A tryptophan, set on a strand among other aromatic residues, marks the site where a nanobody is modelled against the protease inhibitor Inh from Rhodobacterales. Every structure and binding effect described here is predicted rather than measured.

Target sequence: MMRCLVACLICAATPLWAEEPLDGAAFEARVTGKTLTFQVQGQSYGAEQYLPGRRVIWAFDGGPCHAGHWFEPDPGRICFRYDHDPGDLQCWAFFDDGGQLRARFEGALPQDDLIEARRSPVPLACPGPDVGV

Starting nanobody: QVQLVESGGGLVQAGDSLRLSCAASGLTSSIISMGWFRQAPGREREFVASIKGDGTTKYGTDSVKGRFAISRDNAKNTMYLQMNSLKPEDTAVYYCAAKFPGAGSGDWQYWGQGTQVTVSS

Co-folded model of the target and the binder:
């Protein structure tokens, strides 16, 4: 009570809290059944198809598809493991930025966040040997 | 596209130190993993060290661990390899490499042209 009054006179705002990332349940509800494209600093980065059972298919722009899955080892920490590189764990925080997802790679600077550019129910187009499976 | 330029190579004597630099440009970001590889004449390319955007490091062999130190400056998009107590067997072309999250551990996407390190006995 007293700190709010002093903050209004001395500080331009109440304490600025860090943006809260989506937890796994909220993330799952947002992405499952969709293909999302991402950009970084306004440039195309890649696309990820989110399947039931927390499965994913990822492709860099113009690159091959890689299957994997995601899980939440800690609240708000969304980690991906891809079948082609099972020893490498990639962890992200996802934020809801006005209806758009913003993804921060663990340890990265905010200016390098991935930004959702498109969301579609259409599966990721994957050239190569998995055709017909 | 990411472009990588190595510098800091040269001719030194055994026991000397060198510091290699790798400047990244283009679609650069703090999310890339960066690494050093080396290739001596007639040998296969060898992983030396890597560093993620969060500062997590990995070293290829115990002989380079303890003599070599990898670091990065995310604000400058530059990675460094401090090489101490250099030996003639460290003679190689040293390559900078980079990959984005989602690439496999063996699928380094971008490579520099290399910088020669020569260690005379």
């Amino acid at each position: 009570m007293m700190r709010c009054l002093v903050a209004c006179l001395i500080c331009a705002a109440t304490p600025l809290w860090a943006e809260e990332p989506l937890d796994g349940a909220a993330f799952e509800a947002r992405v499952t059944g969709k293909t999302l494209t991402f950009q970084v600093q306004g440039q195309s980065y890649g696309a990820e198809q989110y399947l039931p059972g927390r499965r994913v298919i990822w492709a860099f722009d113009g690159g091959p598809c890689h299957a994997g899955h995601w899980f939440e080892p800690d609240p708000g920490r969304i980690c991906f493991r891809y079948d082609h590189d099972p020893g490498d764990l990639q962890c992200w925080a996802f934020f809801d930025d006005g209806g758009q997802l913003r993804a921060r790679f663990e340890g990265a600077l905010p200016q390098d966040d991935l930004i959702e550019a498109r969301r579609s129910p259409v599966p990721l187009a994957c050239p190569g040997p998995d055709v017909g499976v | 596209q990411v472009q990588l330029v190595e510098s800091g190579g040269g001719l030194v004597q055994a026991g000397d130190s060198l510091r290699l630099s790798c400047a990244a440009s283009g679609l650069t970001s703090s999310i890339i993993s960066m690494g050093w590889f080396r290739q001596a004449p007639g040998r296969e390319r060898e992983f030396v060290a890597s560093i993620k955007g969060d500062g997590t490091t990995k070293y290829g062999t115990d002989s380079v661990k303890g003599r070599f130190a990898i670091s990065r400056d995310n604000a400058k998009n530059t990675m460094y390899l401090q090489m101490n107590s250099l030996k003639p067997e460290d003679t190689a072309v040293y390559y900078c490499a980079a990959k984005f999250p989602g690439a496999g551990s063996g699928d380094w996407q971008y490579w520099g042209q290399g910088t020669q390190v020569t260690v005379s006995s």

That tryptophan is the target's W92. Numbering runs sequentially along each chain, with no antibody scheme. All mutations are in the nanobody, and each variant is compared with the parent sequence, the best design so far.

What does G104F do in CDR3, where the glycine backbone hydrogen-bonds to the target's H84? Predicted affinity stays about level. The new ring rests against target H66, Y82 and D85, perhaps just making up for the lost hydrogen bond. The mutation is not kept.

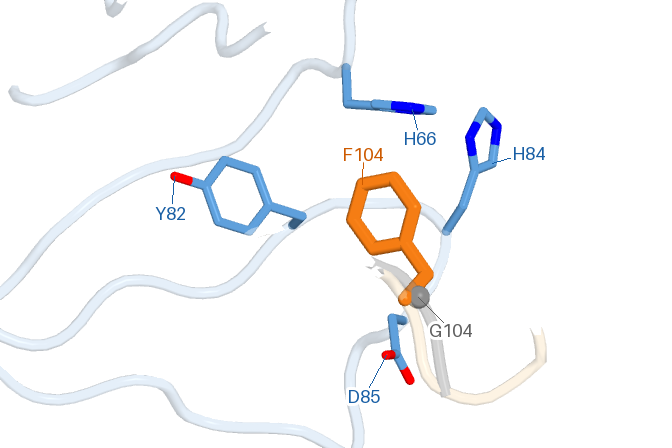
G104F near target H66, Y82, H84 and D85, with the old side chain gray, the new one orange and target residues blue. Dashes in these pictures mark polar contacts in a single prediction; the discussion ignores those that don't recur across predictions.

How does S30K + I31T + F100L fare? In CDR1, S30 lies against the target's A108 and L109 and hydrogen-bonds to L109 and D112, while I31 contacts target Y45, F105 and A108. F100 in CDR3 meets target Y45 and F60. Predicted affinity falls. L100 keeps both partners, but K30 only grazes target Q111 and D112, and T31 loses Y45. The CDR1 losses may outweigh a new salt bridge from binder K99 to target D88.

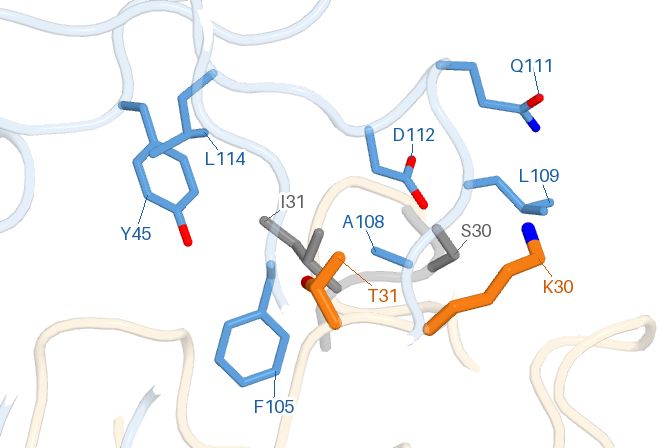
S30K and I31T near target Y45, F105, A108, L109 and D112.

What follows from P101F, when this CDR3 proline sits against the target's W92 and F105 and its backbone hydrogen-bonds to target Y45? Predicted affinity drops, and the nanobody has no reliable placement. The aromatic ring may be too bulky, or the loop may need proline's rigidity.

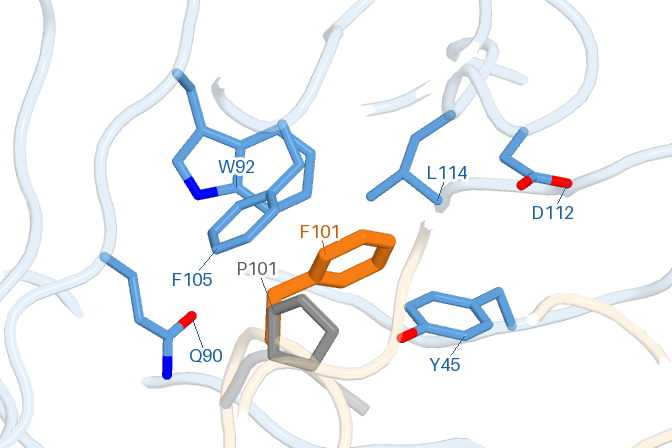
P101F near target Y45, W92 and F105.

And P101I, at the same contact with target W92 and F105? This also lowers predicted affinity and leaves the binding mode uncertain. A smaller hydrophobic side chain apparently cannot stand in for proline either.

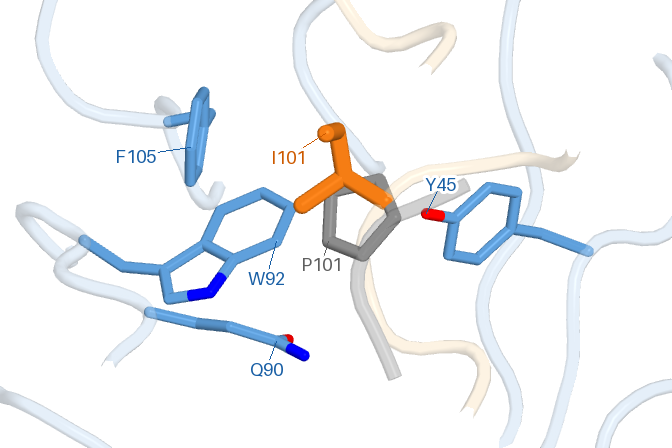
P101I near target Y45, Q90, W92 and F105.

What happens with I31V + F100Y + G102S? I31 and F100 both touch the target's Y45, and the backbone of G102 in CDR3 hydrogen-bonds to target Q90. Predicted affinity falls sharply. No dependable complex emerges, and this variant alone cannot show which mutation is responsible.

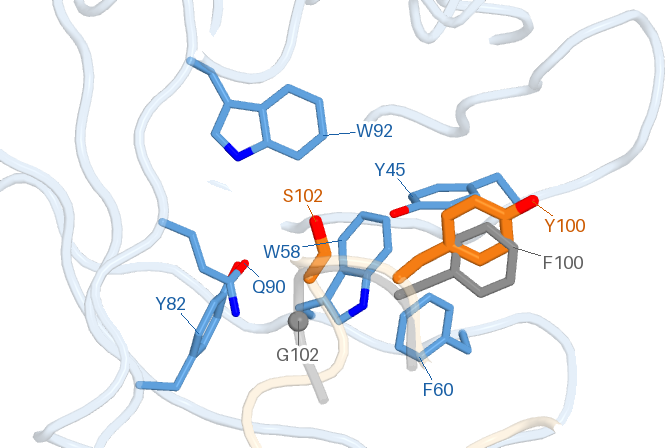
G102S and F100Y near target Y45, W58, F60, Y82 and Q90.

Where does S29Q + G104P + Q109P lead? S29 in CDR1 brushes the target's D112, G104 bonds to target H84, and Q109 in CDR3 grazes target F60. The result is a fall in predicted affinity, with no trustworthy pose. The prolines remove backbone hydrogen-bond donors and could distort CDR3, though neither is tested separately.

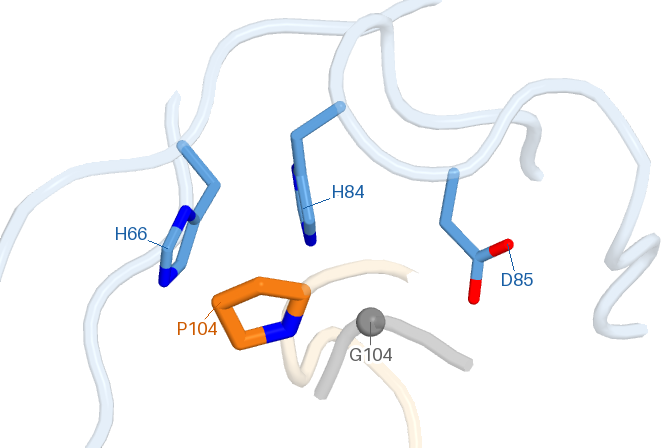
G104P near target H66, H84 and D85.

What about P101V, which puts valine where proline meets the target's W92 and F105? Predicted affinity declines, and the pose is again unresolved. Valine is close to proline in size, so the likely requirement is the ring's shape and its hold on the backbone.

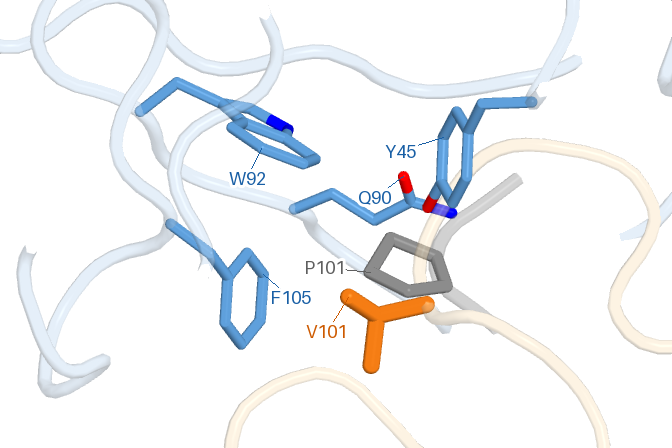
P101V near target Y45, Q90, W92 and F105.

How does the interface respond to S30P, given the serine's hydrogen bonds to the target's L109 and D112? Predicted affinity goes down, without a convincing pose. Proline has neither a hydroxyl nor a backbone NH to offer. Together with the lysine variant, this suggests that the target loop prefers a small hydrogen-bond donor.

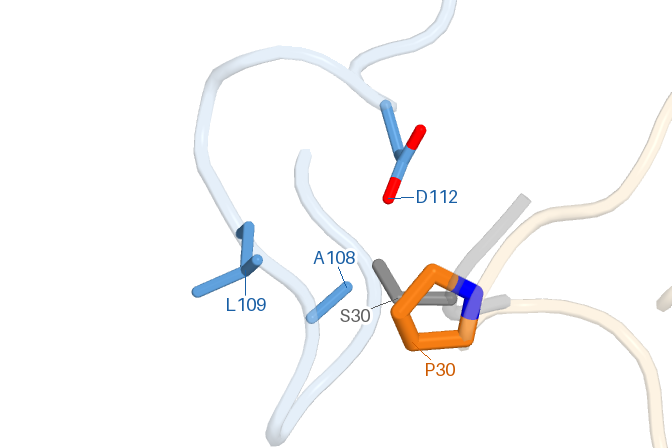
S30P near target A108, L109 and D112.

What comes of S29N + D54Y? S29 has only slight contact with the target's D112, and D54 in CDR2 lies near the like charge of target E106. Predicted affinity falls. Removing that repulsion might be expected to help, but the placement becomes uncertain and no contacts are available to explain the loss.

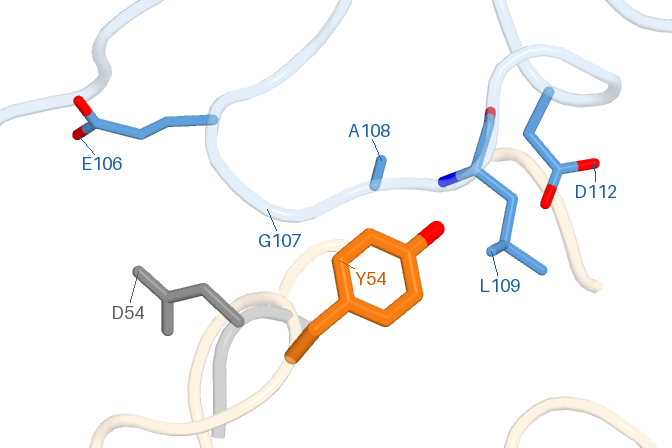
D54Y, laid onto the earlier design's pose, near target E106, G107 and A108.

What does G102S do by itself, at the backbone hydrogen bond to the target's Q90? Predicted affinity is essentially unchanged. Serine keeps that bond, nestles against target W58, F60 and Y82, and adds hydrogen bonds to Y82 and Q90, with no evident payoff. It is not retained. The earlier sharp fall therefore probably involves I31V, F100Y or the combination.

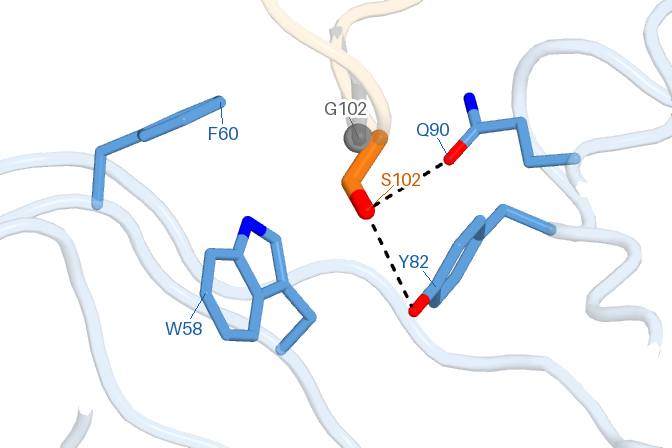
G102S near target W58, F60, Y82 and Q90.

And F100L alone, replacing the ring that lies against the target's Y45 and F60? Predicted affinity rises steeply. Leucine has the same partners, and neighboring P101 gains contact with target Q90. The contacts explain little of so large a gain, but a smaller aliphatic side chain may let CDR3 seat better. This points to S30K + I31T as the trouble in the earlier combination. F100L joins the parent sequence.

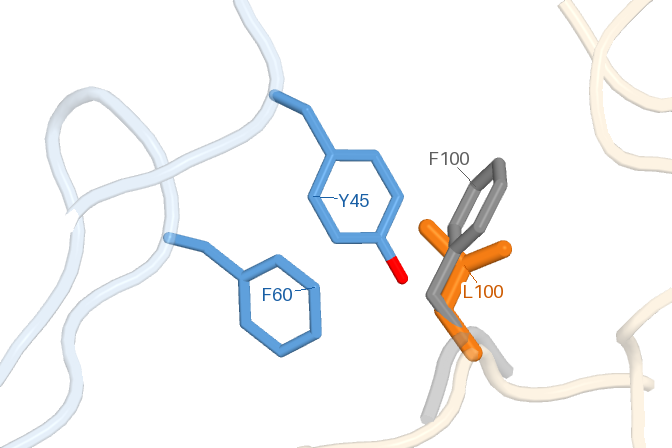
F100L near target Y45 and F60.

How does S30V + I31P + S105G compare? S30 hydrogen-bonds to the target's L109 and D112, I31 touches target Y45, F105 and A108, and the backbone of S105 in CDR3 bonds to target D85. Predicted affinity plunges, and no credible pose remains. Losing the hydroxyl at position 30 fits the earlier results, although the other mutations may contribute.

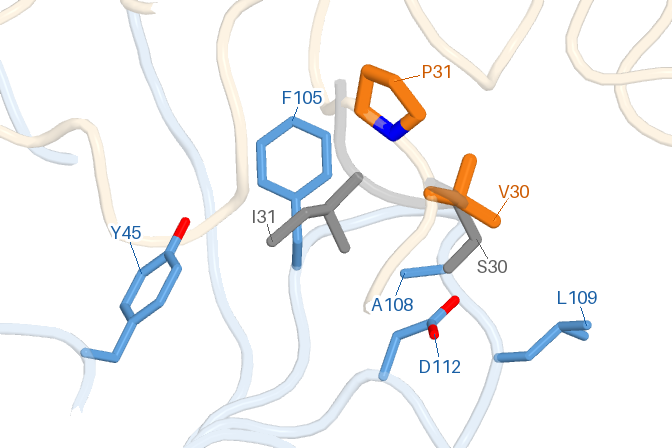
S30V and I31P near target Y45, F105, A108, L109 and D112.

What is the effect of I32R + G104M? I32 in CDR1 has no lasting target contact, and G104 now only skims the target's H84 and D85. Predicted affinity rises, and the pair enters the parent sequence. R32 forms a salt bridge with target D88 and lies along Q90 and F105, while M104 settles against target H66 and Y82. The pose shifts: binder S30 leaves target A108, and binder S29 now contacts A108 and hydrogen-bonds to the L109 backbone. Since phenylalanine at 104 reached similar partners without benefit, the salt bridge is an appealing explanation, but neither mutation is isolated.

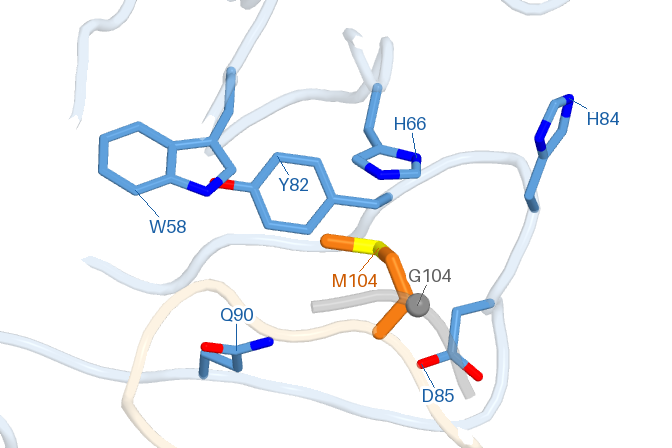
G104M near target H66, Y82, H84 and D85.

What does S33A + G53S + D107E bring? S33 in CDR1 and G53 in CDR2 have no consistent target contact, and D107 in CDR3 just reaches the target's F60. Predicted affinity climbs, so all three are carried forward. E107 hydrogen-bonds to target H66, plausibly thanks to its longer reach. A33 and S53 still have no steady partner, though they could help by shaping the loops.

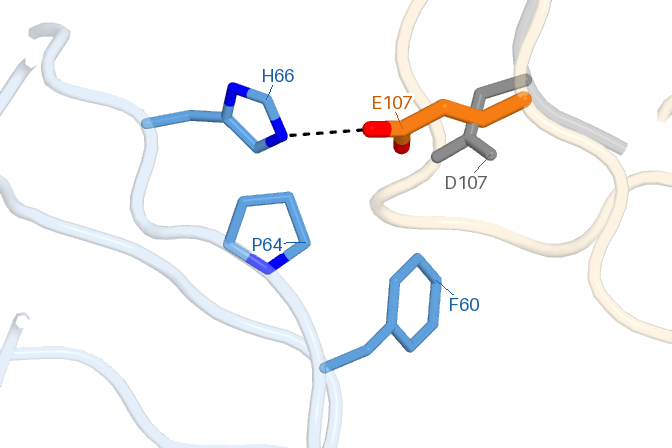
D107E near target F60, P64 and H66.

What happens under K58R + S105E, where K58 in CDR2 has no regular target partner and the S105 backbone bonds to the target's D85? Predicted affinity holds about steady, and the parent sequence stands. R58 finds no partner either. E105 keeps the backbone bond but brings like charge close to D85. Binder M104 gains contact with D85 while binder T28 loses a hydrogen bond to target D112, so the effects may cancel.

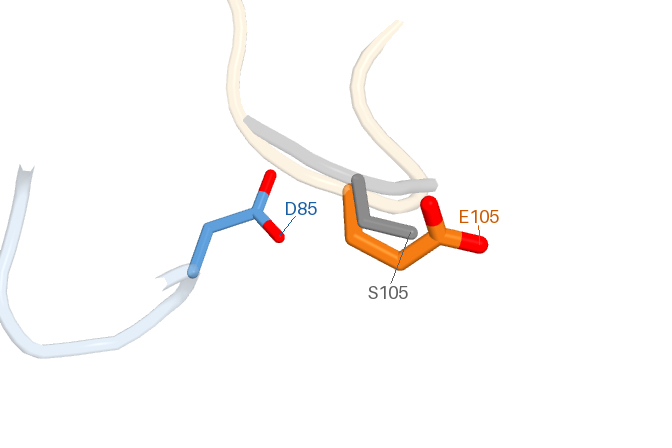
S105E near target D85.

How does S29L + P101V turn out? S29 now hydrogen-bonds to the target's L109 and D112, and P101 still rests on target W92 and F105. Predicted affinity falls a long way, with no reliable pose. P101V was already unfavorable alone, and removing the serine hydroxyl may compound the damage.

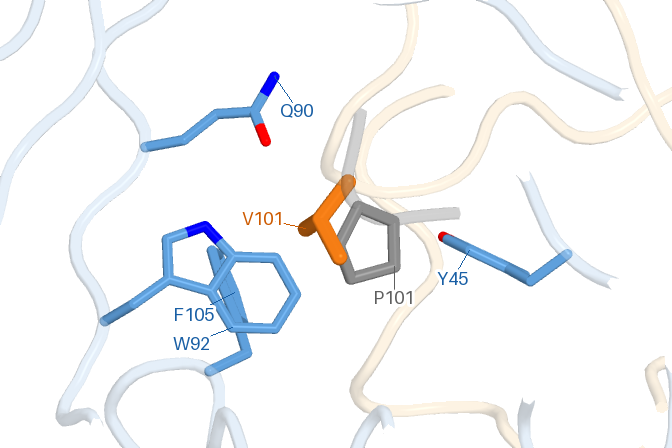
P101V near target Y45, Q90, W92 and F105.

The best design overall carries I32R + S33A + G53S + F100L + G104M + D107E. Its predicted affinity is far above that of the starting nanobody, and its interface is modelled with confidence.

Final nanobody: QVQLVESGGGLVQAGDSLRLSCAASGLTSSIRAMGWFRQAPGREREFVASIKSDGTTKYGTDSVKGRFAISRDNAKNTMYLQMNSLKPEDTAVYYCAAKLPGAMSGEWQYWGQGTQVTVSS

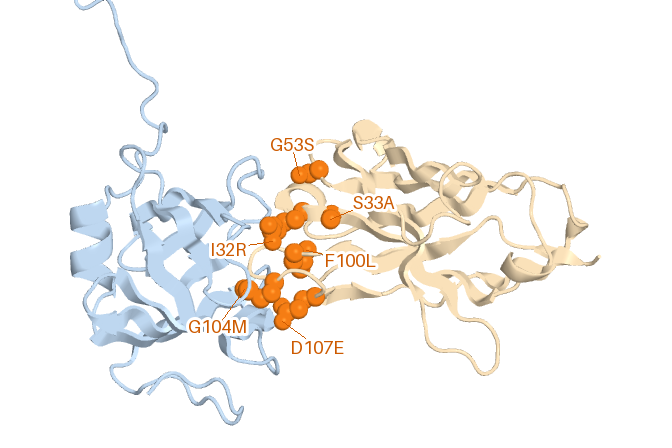
The final complex, with the target pale blue, the binder pale orange and side chains that differ from the start shown as orange spheres.

The predictions favor a CDR3 that fits closely against the target's aromatic strands. Leucine at binder position 100, against target Y45, gives the clearest single gain, and proline at 101, against target W92 and F105, is preferred to every replacement tried. Position 102 accepts glycine or serine while its backbone bonds to target Q90. In CDR1, the target's A108, L109 and D112 appear to want a serine, supplied by position 30 at first and by 29 after the shift. Arginine at 32 facing target D88, methionine at 104 against target H66 and Y82, and glutamate at 107 reaching H66 are favored too, though only as parts of combinations.

The predictions argue against replacing P101 or exchanging the CDR1 serines for bulky, hydrophobic or proline residues. New prolines appear only in variants with lower predicted affinity, and extra contacts, as with G104F and G102S, do not guarantee a predicted gain.